The target is an HTH gntR-type domain-containing protein from Desulfosarcina ovata.

Target sequence: MKLTRNQSNPLGVKEQIKRQIKGLIESGSLKAGAPIPPSRDLALTLGVNRNTTWAAYRELTKEGWLSTTTGSGTYVNQMKTTVTC

Starting nanobody binder, numbered sequentially along the chain: EVQLVESGGGVVQPGGSLRLSCAASGSTSSVLLMAWYRQAPGKQRELVALILNFDFTRSADSVKGRFTISRVNAKDTVYLQMNSLRPEDTALYYCYMKQFRGPDLIPYWGQGTLVTVSS

Modelled complex:
Amino acid sequence: MKLTRNQSNPLGVKEQIKRQIKGLIESGSLKAGAPIPPSRDLALTLGVNRNTTWAAYRELTKEGWLSTTTGSGTYVNQMKTTVTC
Amino acid sequence: EVQLVESGGGVVQPGGSLRLSCAASGSTSSVLLMAWYRQAPGKQRELVALILNFDFTRSADSVKGRFTISRVNAKDTVYLQMNSLRPEDTALYYCYMKQFRGPDLIPYWGQGTLVTVSS
Repeated sequence: MKLTRNQSNPLGVKEQIKRQIKGLIESGSLKAGAPIPPSRDLALTLGVNRNTTWAAYRELTKEGWLSTTTGSGTYVNQMKTTVTC
Repeated sequence: EVQLVESGGGVVQPGGSLRLSCAASGSTSSVLLMAWYRQAPGKQRELVALILNFDFTRSADSVKGRFTISRVNAKDTVYLQMNSLRPEDTALYYCYMKQFRGPDLIPYWGQGTLVTVSS
């Protein structure tokens, strides 16, 4: 698969991934406590560097959207209702 | 169950334009991306363009500047605007979607719509 940097981008791909996941959480499509795919699977699917999706997940975790448990994977955070604001 | 239905294929002269549509129905609440792939006779299926919910897109080098993928207001419909068509763009064009399903990403394919570019 041949992919290039030919997209128009007011946001970089990391920020787009973050916005997409936040939007799905806010809409209820990804439910609190539900598991989500590892960042490396998103990188493969999107054809982007693994560091990009890893950084997106790391930032979402720091911002309180996701939680990661070693050996158990990544989950939508069980947030104390702050996501609805 | 997700169903993808393509439309807009047809025959066009070199330099012409077509717009393909793909409507998704069914359980589409957790879409990661939508995309168009194509397969020409005797060739492997290749990615043409993909789009996330917002303005991130990627396109193959062979279609850069000629094809534009877009979505309608975060709906389950995606378009491929194909301009300056060339005979080598002749192919079966497939709609593609990938959704979150717990820890997995699940692919879905349409049936394809034929685009023929010939004089």

All structures and outcomes here are computed predictions, and none has been tested experimentally.

## Candidate 1: Ser59 and Leu105

Asparagine in place of Ser59 and glutamine in place of Leu105 probably leave the binder holding the target far less tightly. No reliable complex emerges, so the parent, here the starting design, stays. Ser59 in CDR2 only grazes the target, whereas Leu105 in CDR3 rests against target Pro37, Asp41 and Leu42. A polar amide may suit that largely greasy patch poorly, though neither substitution is tested alone.

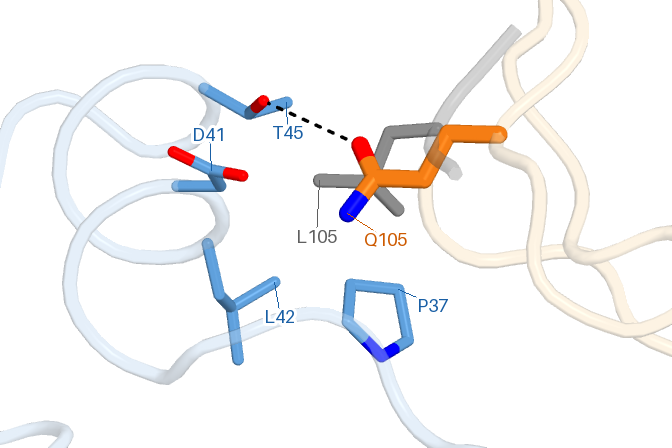
Glutamine in place of Leu105 near target Pro37, Asp41 and Leu42, with the old side chain gray, the new orange and target residues blue. The close-ups each come from a single predicted structure, whose polar contacts are dashed; the discussion ignores those that don't recur across predictions.

## Candidate 2: Gly102 and Pro103

With isoleucine in place of Gly102 and glycine in place of Pro103, predicted binding suffers badly. The model cannot place this binder with confidence. In the parent's CDR3, Gly102 skims target Pro35, Ile36 and Pro37, and Pro103 leans on target Pro35. Adding bulk at one position while removing a rigid ring at the next could reshape the loop.

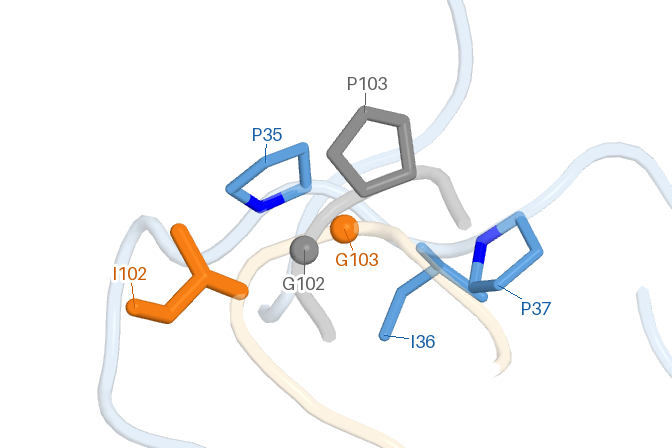
Isoleucine at 102 and glycine at 103, with target Pro35, Ile36 and Pro37.

## Candidate 3: Thr57 and Ser59

Under serine in place of Thr57 and threonine in place of Ser59, the modelled interface becomes neither stronger nor weaker. Both CDR2 positions keep a small hydroxyl side chain: Ser57 now brushes target Arg5, and Thr59 still grazes target Thr4. Binder Asp55 loses its hydrogen bond to target Gln16 at no evident cost. The parent is kept.

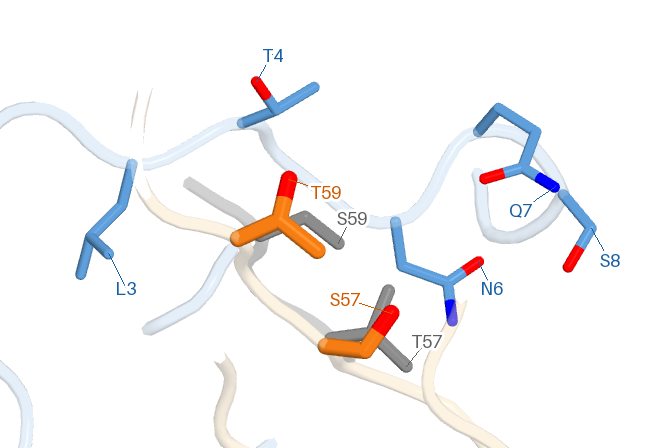
Serine at 57 and threonine at 59, near target Leu3, Thr4 and Asn6.

## Candidate 4: Ser59 and Phe100

Glycine in place of Ser59 and tyrosine in place of Phe100 are expected to leave the binder attached much more loosely. The complex becomes uncertain. The parent's Phe100, in CDR3, nestles among target Leu24, Leu30, Pro37 and Leu42. Burying a hydroxyl there could be costly, although glycine may also loosen CDR2.

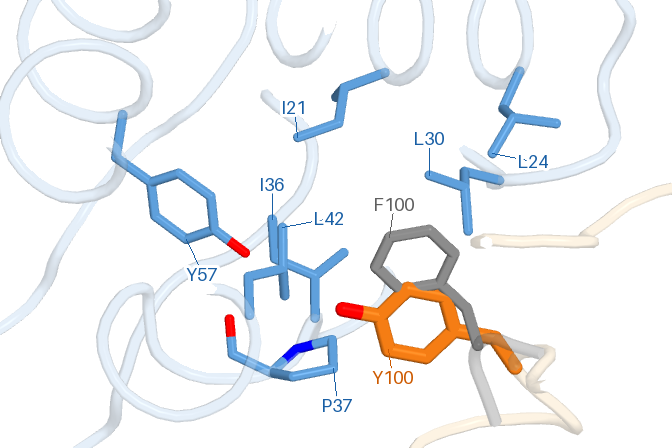
Tyrosine in place of Phe100, laid onto the parent's pose, with target Leu24, Leu30, Pro37 and Leu42.

## Candidate 5: Leu32 and Asp104

With tyrosine in place of Leu32 and glutamate in place of Asp104, computed binding drops sharply. No dependable arrangement is found. Leu32 in CDR1 lies against target Thr45 and hydrogen-bonds through its backbone to target Gln20, while Asp104 in CDR3 only brushes target Pro37. Crowding by the larger ring is plausible but unproven.

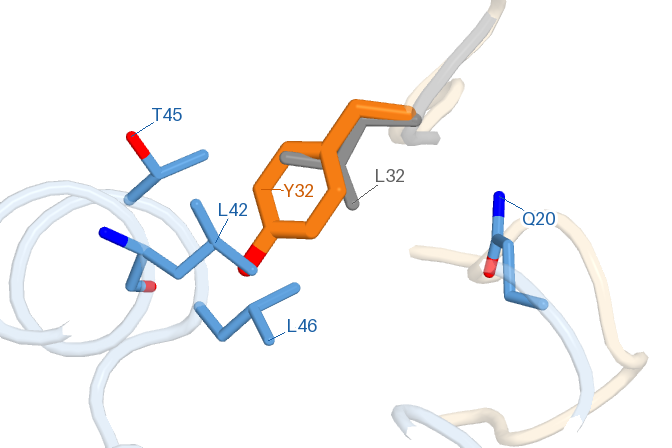
Tyrosine in place of Leu32, laid onto the parent's pose, with target Gln20, Leu42, Thr45 and Leu46.

## Candidate 6: Lys98 and Gly102

Under arginine in place of Lys98 and aspartate in place of Gly102, the interface is predicted to become far weaker. The binder's position is unresolved. Lys98 in CDR3 both touches and hydrogen-bonds to target Thr45. Arginine keeps the charge but has a broader tip, and aspartate brings charge beside the nonpolar target stretch from Pro35 to Pro37. Either could be responsible.

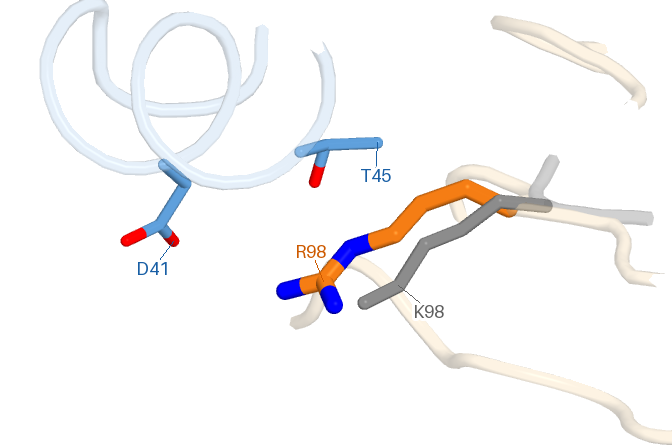
Arginine in place of Lys98, with target Asp41 and Thr45.

## Candidate 7: Phe56 and Asp104

Tryptophan in place of Phe56 and serine in place of Asp104 probably leave the binder gripping the target more tightly. Trp56 in CDR2 keeps the old contacts with target Val13 and Gln16 and also reaches target Val48. Ser104, like the aspartate, only skims target Pro37. Elsewhere, binder Arg58 settles against target Gly47, and binder Leu32 leaves target Thr45.

The larger ring covering more hydrophobic surface is a likely explanation, though removing a charge may contribute. This candidate becomes the parent.

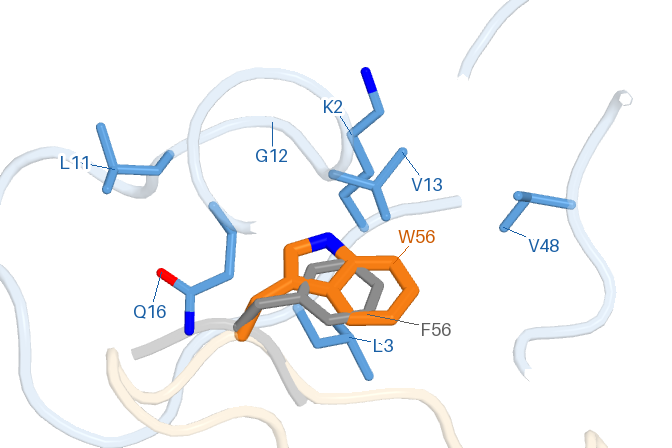
Tryptophan in place of Phe56, with target Val13, Gln16 and Val48.

## Candidate 8: Ile51 and Trp56

With aspartate in place of Ile51 and glutamine in place of Trp56, predicted binding suffers severely. Gln56 retains target Gln16 but gives up Val13 and Val48. The binder shifts, gaining a hydrogen bond to target Ser29 but losing contacts that include the bond from its Leu32 to target Gln20. Position 51 in CDR2 has no lasting target contact in either form, so any harm from aspartate would probably come through the nanobody's fold.

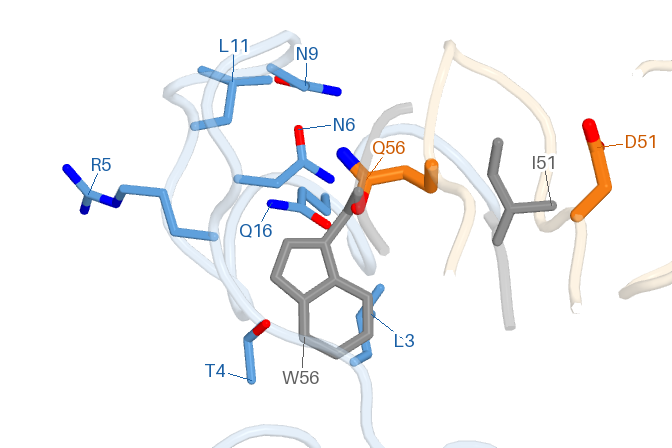
Aspartate at 51 and glutamine at 56, with target Leu3, Leu11 and Gln16.

## Candidate 9: Phe54 and Arg58

Under tryptophan in place of Phe54 and glutamate in place of Arg58, the modelled interface becomes much weaker. In the parent's CDR2, Phe54 lies along target Gln16, Arg19 and Gln20, and Arg58 hydrogen-bonds to the backbone of target Leu46 and Gly47. Glutamate cannot donate such bonds. The binder docks differently, with Trp54 against target Pro37 and Leu42 and Glu58 forming a salt bridge with target Lys31. These new contacts apparently do not compensate.

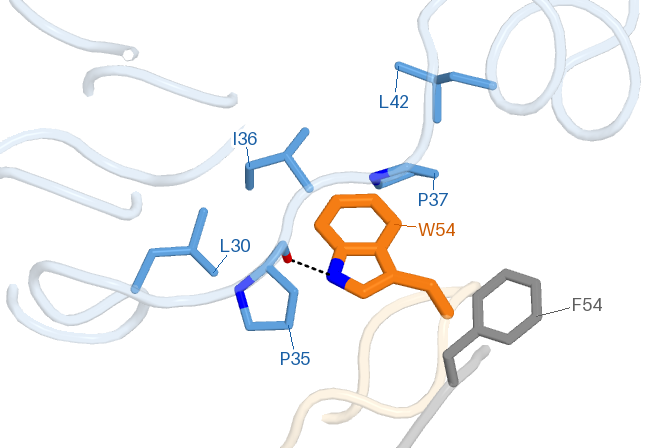
Tryptophan in place of Phe54, with the old binder laid onto the new pose, near target Pro35, Pro37 and Leu42.

## Candidate 10: Thr57 and Gly102

Phenylalanine in place of Thr57 and alanine in place of Gly102 probably leave the binder far less tightly bound. The model offers no trustworthy complex. Thr57 has no regular target contact and Gly102 only slight ones, so contacts explain little. CDR3 may need a backbone shape that glycine adopts easily, or the new ring may disturb CDR2.

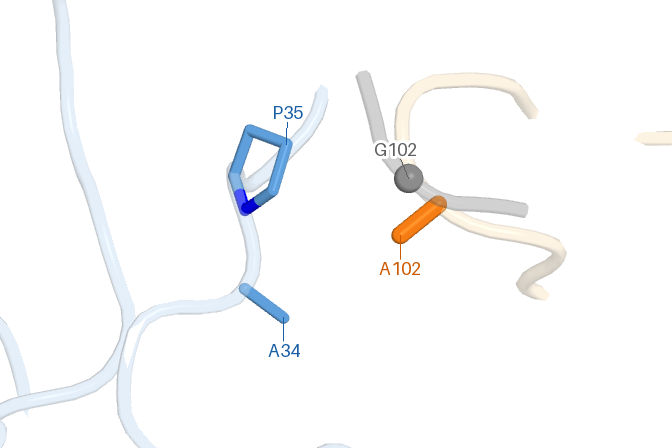
Alanine in place of Gly102, with target Ala34 and Pro35.

## Candidate 11: Lys98 and Leu105

With histidine in place of Lys98 and valine in place of Leu105, expected binding falls steeply. Docking becomes uncertain. Both side chains are shorter than before, so histidine may miss the hydrogen bond to target Thr45, and valine, though hydrophobic, may fall short of target Pro37, Asp41 and Leu42.

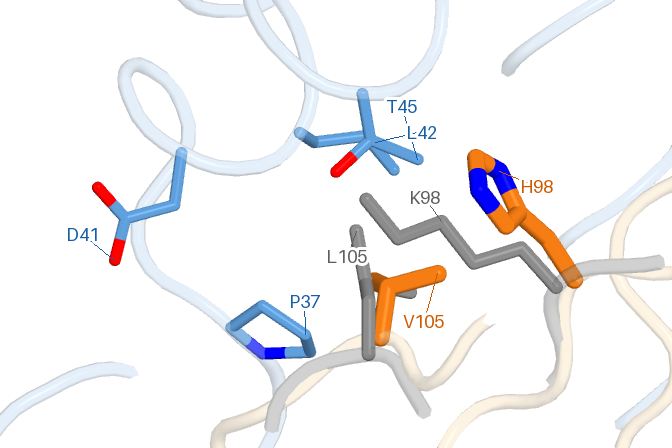
Histidine at 98 and valine at 105, with target Pro37, Asp41, Leu42 and Thr45.

## Candidate 12: Phe54 and Asp55

Under leucine in place of Phe54 and glycine in place of Asp55, the interface is predicted to become stronger. Leu54 still lies against target Gln16 and Arg19, but gives up target Gln20 and the backbone hydrogen bond to Gln16. Gly55 now makes such a bond, where the aspartate only grazed Gln16. Binder Trp56 also trades its packing against Gln16 for a backbone hydrogen bond.

Glycine's flexibility may let the CDR2 backbone turn toward this glutamine, although leucine's share cannot be separated. Both substitutions pass into the new parent.

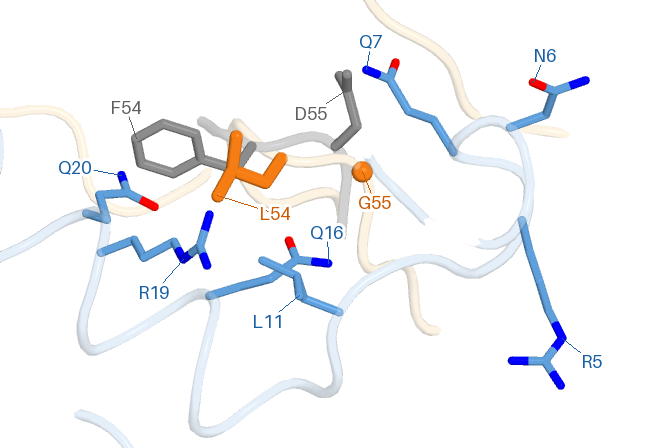
Leucine at 54 and glycine at 55, with target Gln16, Arg19 and Gln20.

## Candidate 13: Val31 and Gln99

Threonine in place of Val31 and lysine in place of Gln99 are predicted to leave the binder holding on far more weakly. No convincing placement remains. Val31 in CDR1 bonds to target Gln20 through its backbone, which threonine could also do, and Gln99 in CDR3 has no persistent target contact. The contacts do not explain this loss.

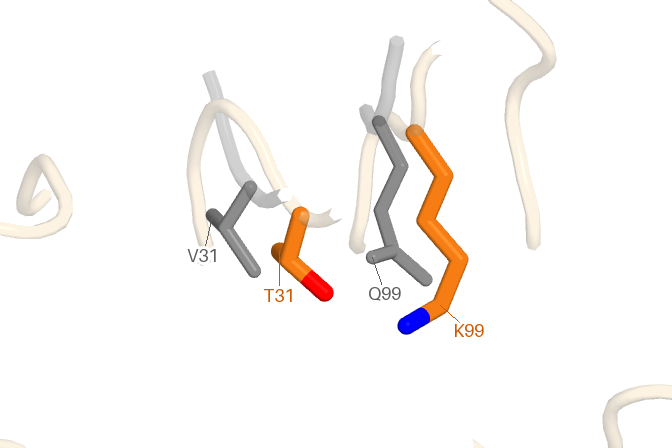
Threonine at 31 and lysine at 99, with no target residue close enough to draw.

## Candidate 14: Tyr96 and Ile106

With phenylalanine in place of Tyr96 and valine in place of Ile106, computed binding is essentially unaffected. Neither CDR3 position engages the target consistently, before or after. Trimming a hydroxyl and a methyl group seems tolerated here, but the parent stays.

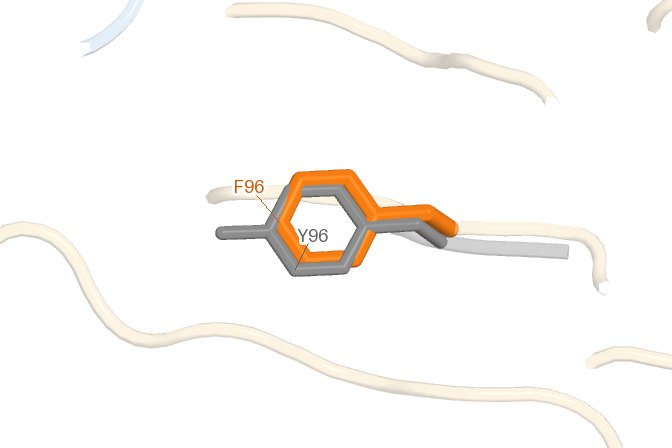
Phenylalanine in place of Tyr96, with no target residue close enough to draw.

## Candidate 15: Trp56 and Gly102

Under isoleucine in place of Trp56 and methionine in place of Gly102, the predicted interface becomes far weaker. The model settles on no reliable complex. Isoleucine is hydrophobic but may be too small to span target Val13 and Val48, while methionine could crowd CDR3 near target Pro35.

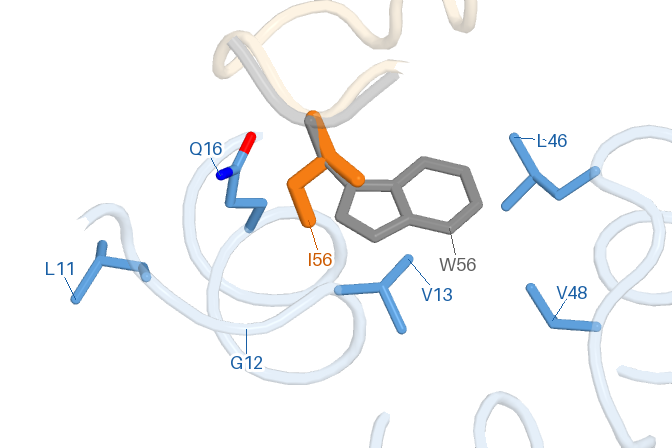
Isoleucine in place of Trp56, laid onto the parent's pose, with target Val13, Gln16 and Val48.

## Candidate 16: Ser30 and Trp56

Asparagine in place of Ser30 and phenylalanine in place of Trp56 probably leave the binder much less tightly attached. In CDR1, Ser30 only brushes target Leu24 and Ser29, whereas Asn30 rests on target Ser29 and hydrogen-bonds to its backbone. Phe56 keeps target Val13 and the backbone bond to Gln16 but loses Val48. Binder Leu32 regains target Thr45, while binder Lys98 loses its hydrogen bond there. The result fits a preference for tryptophan, though asparagine could also be at fault.

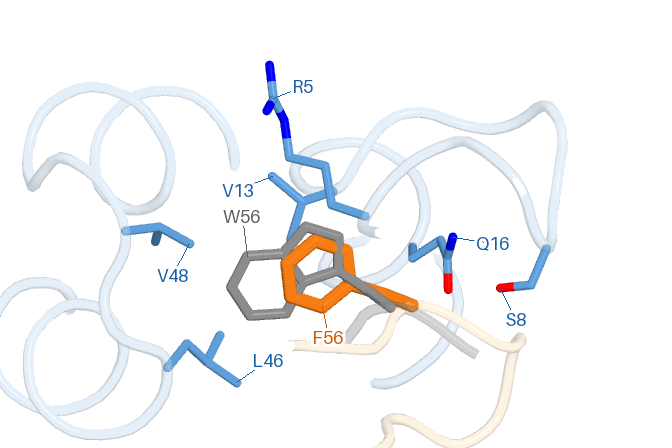
Phenylalanine in place of Trp56, with target Val13, Gln16 and Val48.

## Candidate 17: Trp56 and Gly102

With valine in place of Trp56 and isoleucine in place of Gly102, modelled binding suffers greatly. The binder has no well-defined position. Valine offers little surface to target Val13 and Val48, and branched isoleucine may strain CDR3, so the causes are again entangled.

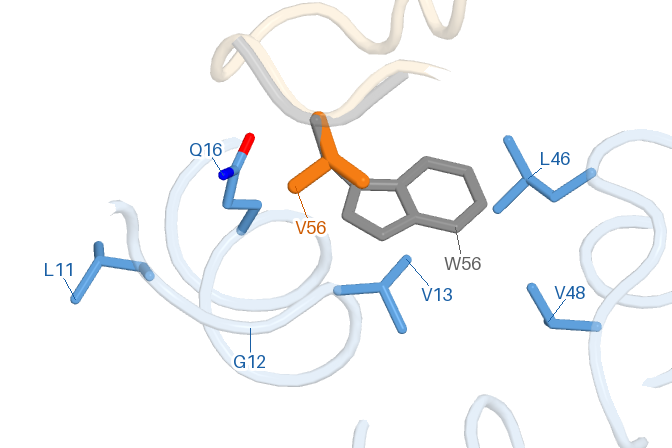
Valine in place of Trp56, laid onto the parent's pose, with target Val13, Gln16 and Val48.

## Candidate 18: Leu32 and Gly102

Under arginine in place of Leu32 and leucine in place of Gly102, the interface is expected to become much weaker. No credible complex results. The parent's Leu32 now lies against target Leu42 while bonding to target Gln20, a snug setting that may not accept a long, charged side chain. Every replacement of Gly102 has accompanied a large predicted loss, though always with another substitution.

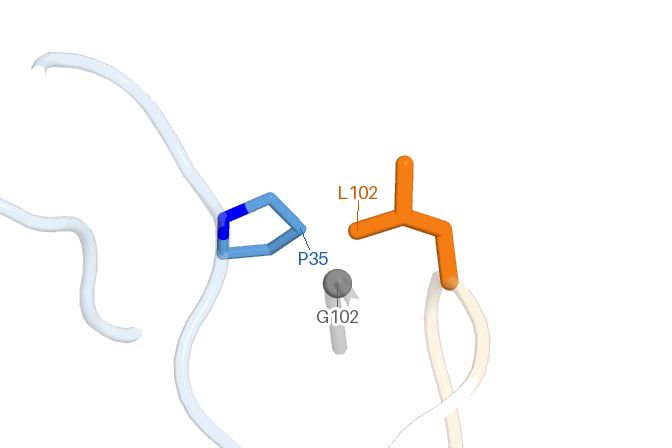
Leucine in place of Gly102, with target Pro35.

## What the predictions favor

The best design is candidate 12, which carries Leu54, Gly55, Trp56 and Ser104. It is predicted to bind far better than the starting nanobody, with a confidently modelled interface.

Final sequence: EVQLVESGGGVVQPGGSLRLSCAASGSTSSVLLMAWYRQAPGKQRELVALILNLGWTRSADSVKGRFTISRVNAKDTVYLQMNSLRPEDTALYYCYMKQFRGPSLIPYWGQGTLVTVSS

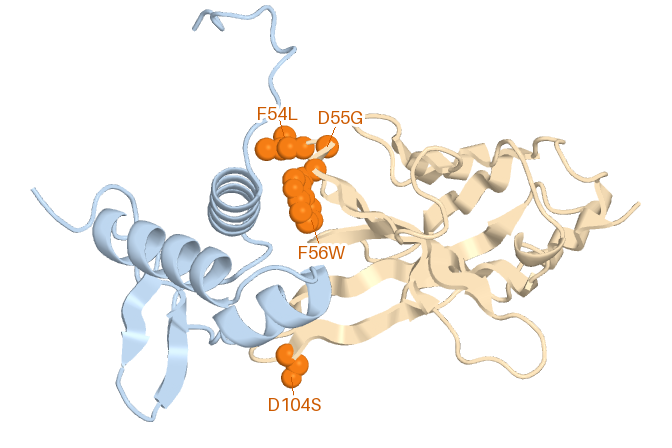
The final complex, with the target pale blue, the binder pale orange and side chains that differ from the start as orange spheres.

In CDR2, the predictions favor a large aromatic ring at 56, reaching target Val13 and Val48. They also favor leucine at 54 against target Gln16 and Arg19, paired with glycine at 55, in a loop whose backbone hydrogen-bonds to Gln16. Binder Leu50 and Leu52 cover target Leu46, and Arg58 rests by target Gly47.

In CDR3, they favor nonpolar Phe100 among target Leu24, Leu30, Pro37 and Leu42, with Leu105 alongside, Pro103 against target Pro35, and Lys98 bonding to target Thr45. CDR1 supplies backbone hydrogen bonds to target Gln20 and Ser29, with leucines at 32 and 33 meeting target Leu42 and Thr45.

The models argue against polar groups at binder positions 32, 100 and 105, smaller residues at 56, a negative charge at 58, and any side chain at 102. Conservative changes at 57, 59, 96 and 106 appear tolerated. Because the substitutions come in pairs, each of these preferences remains an inference.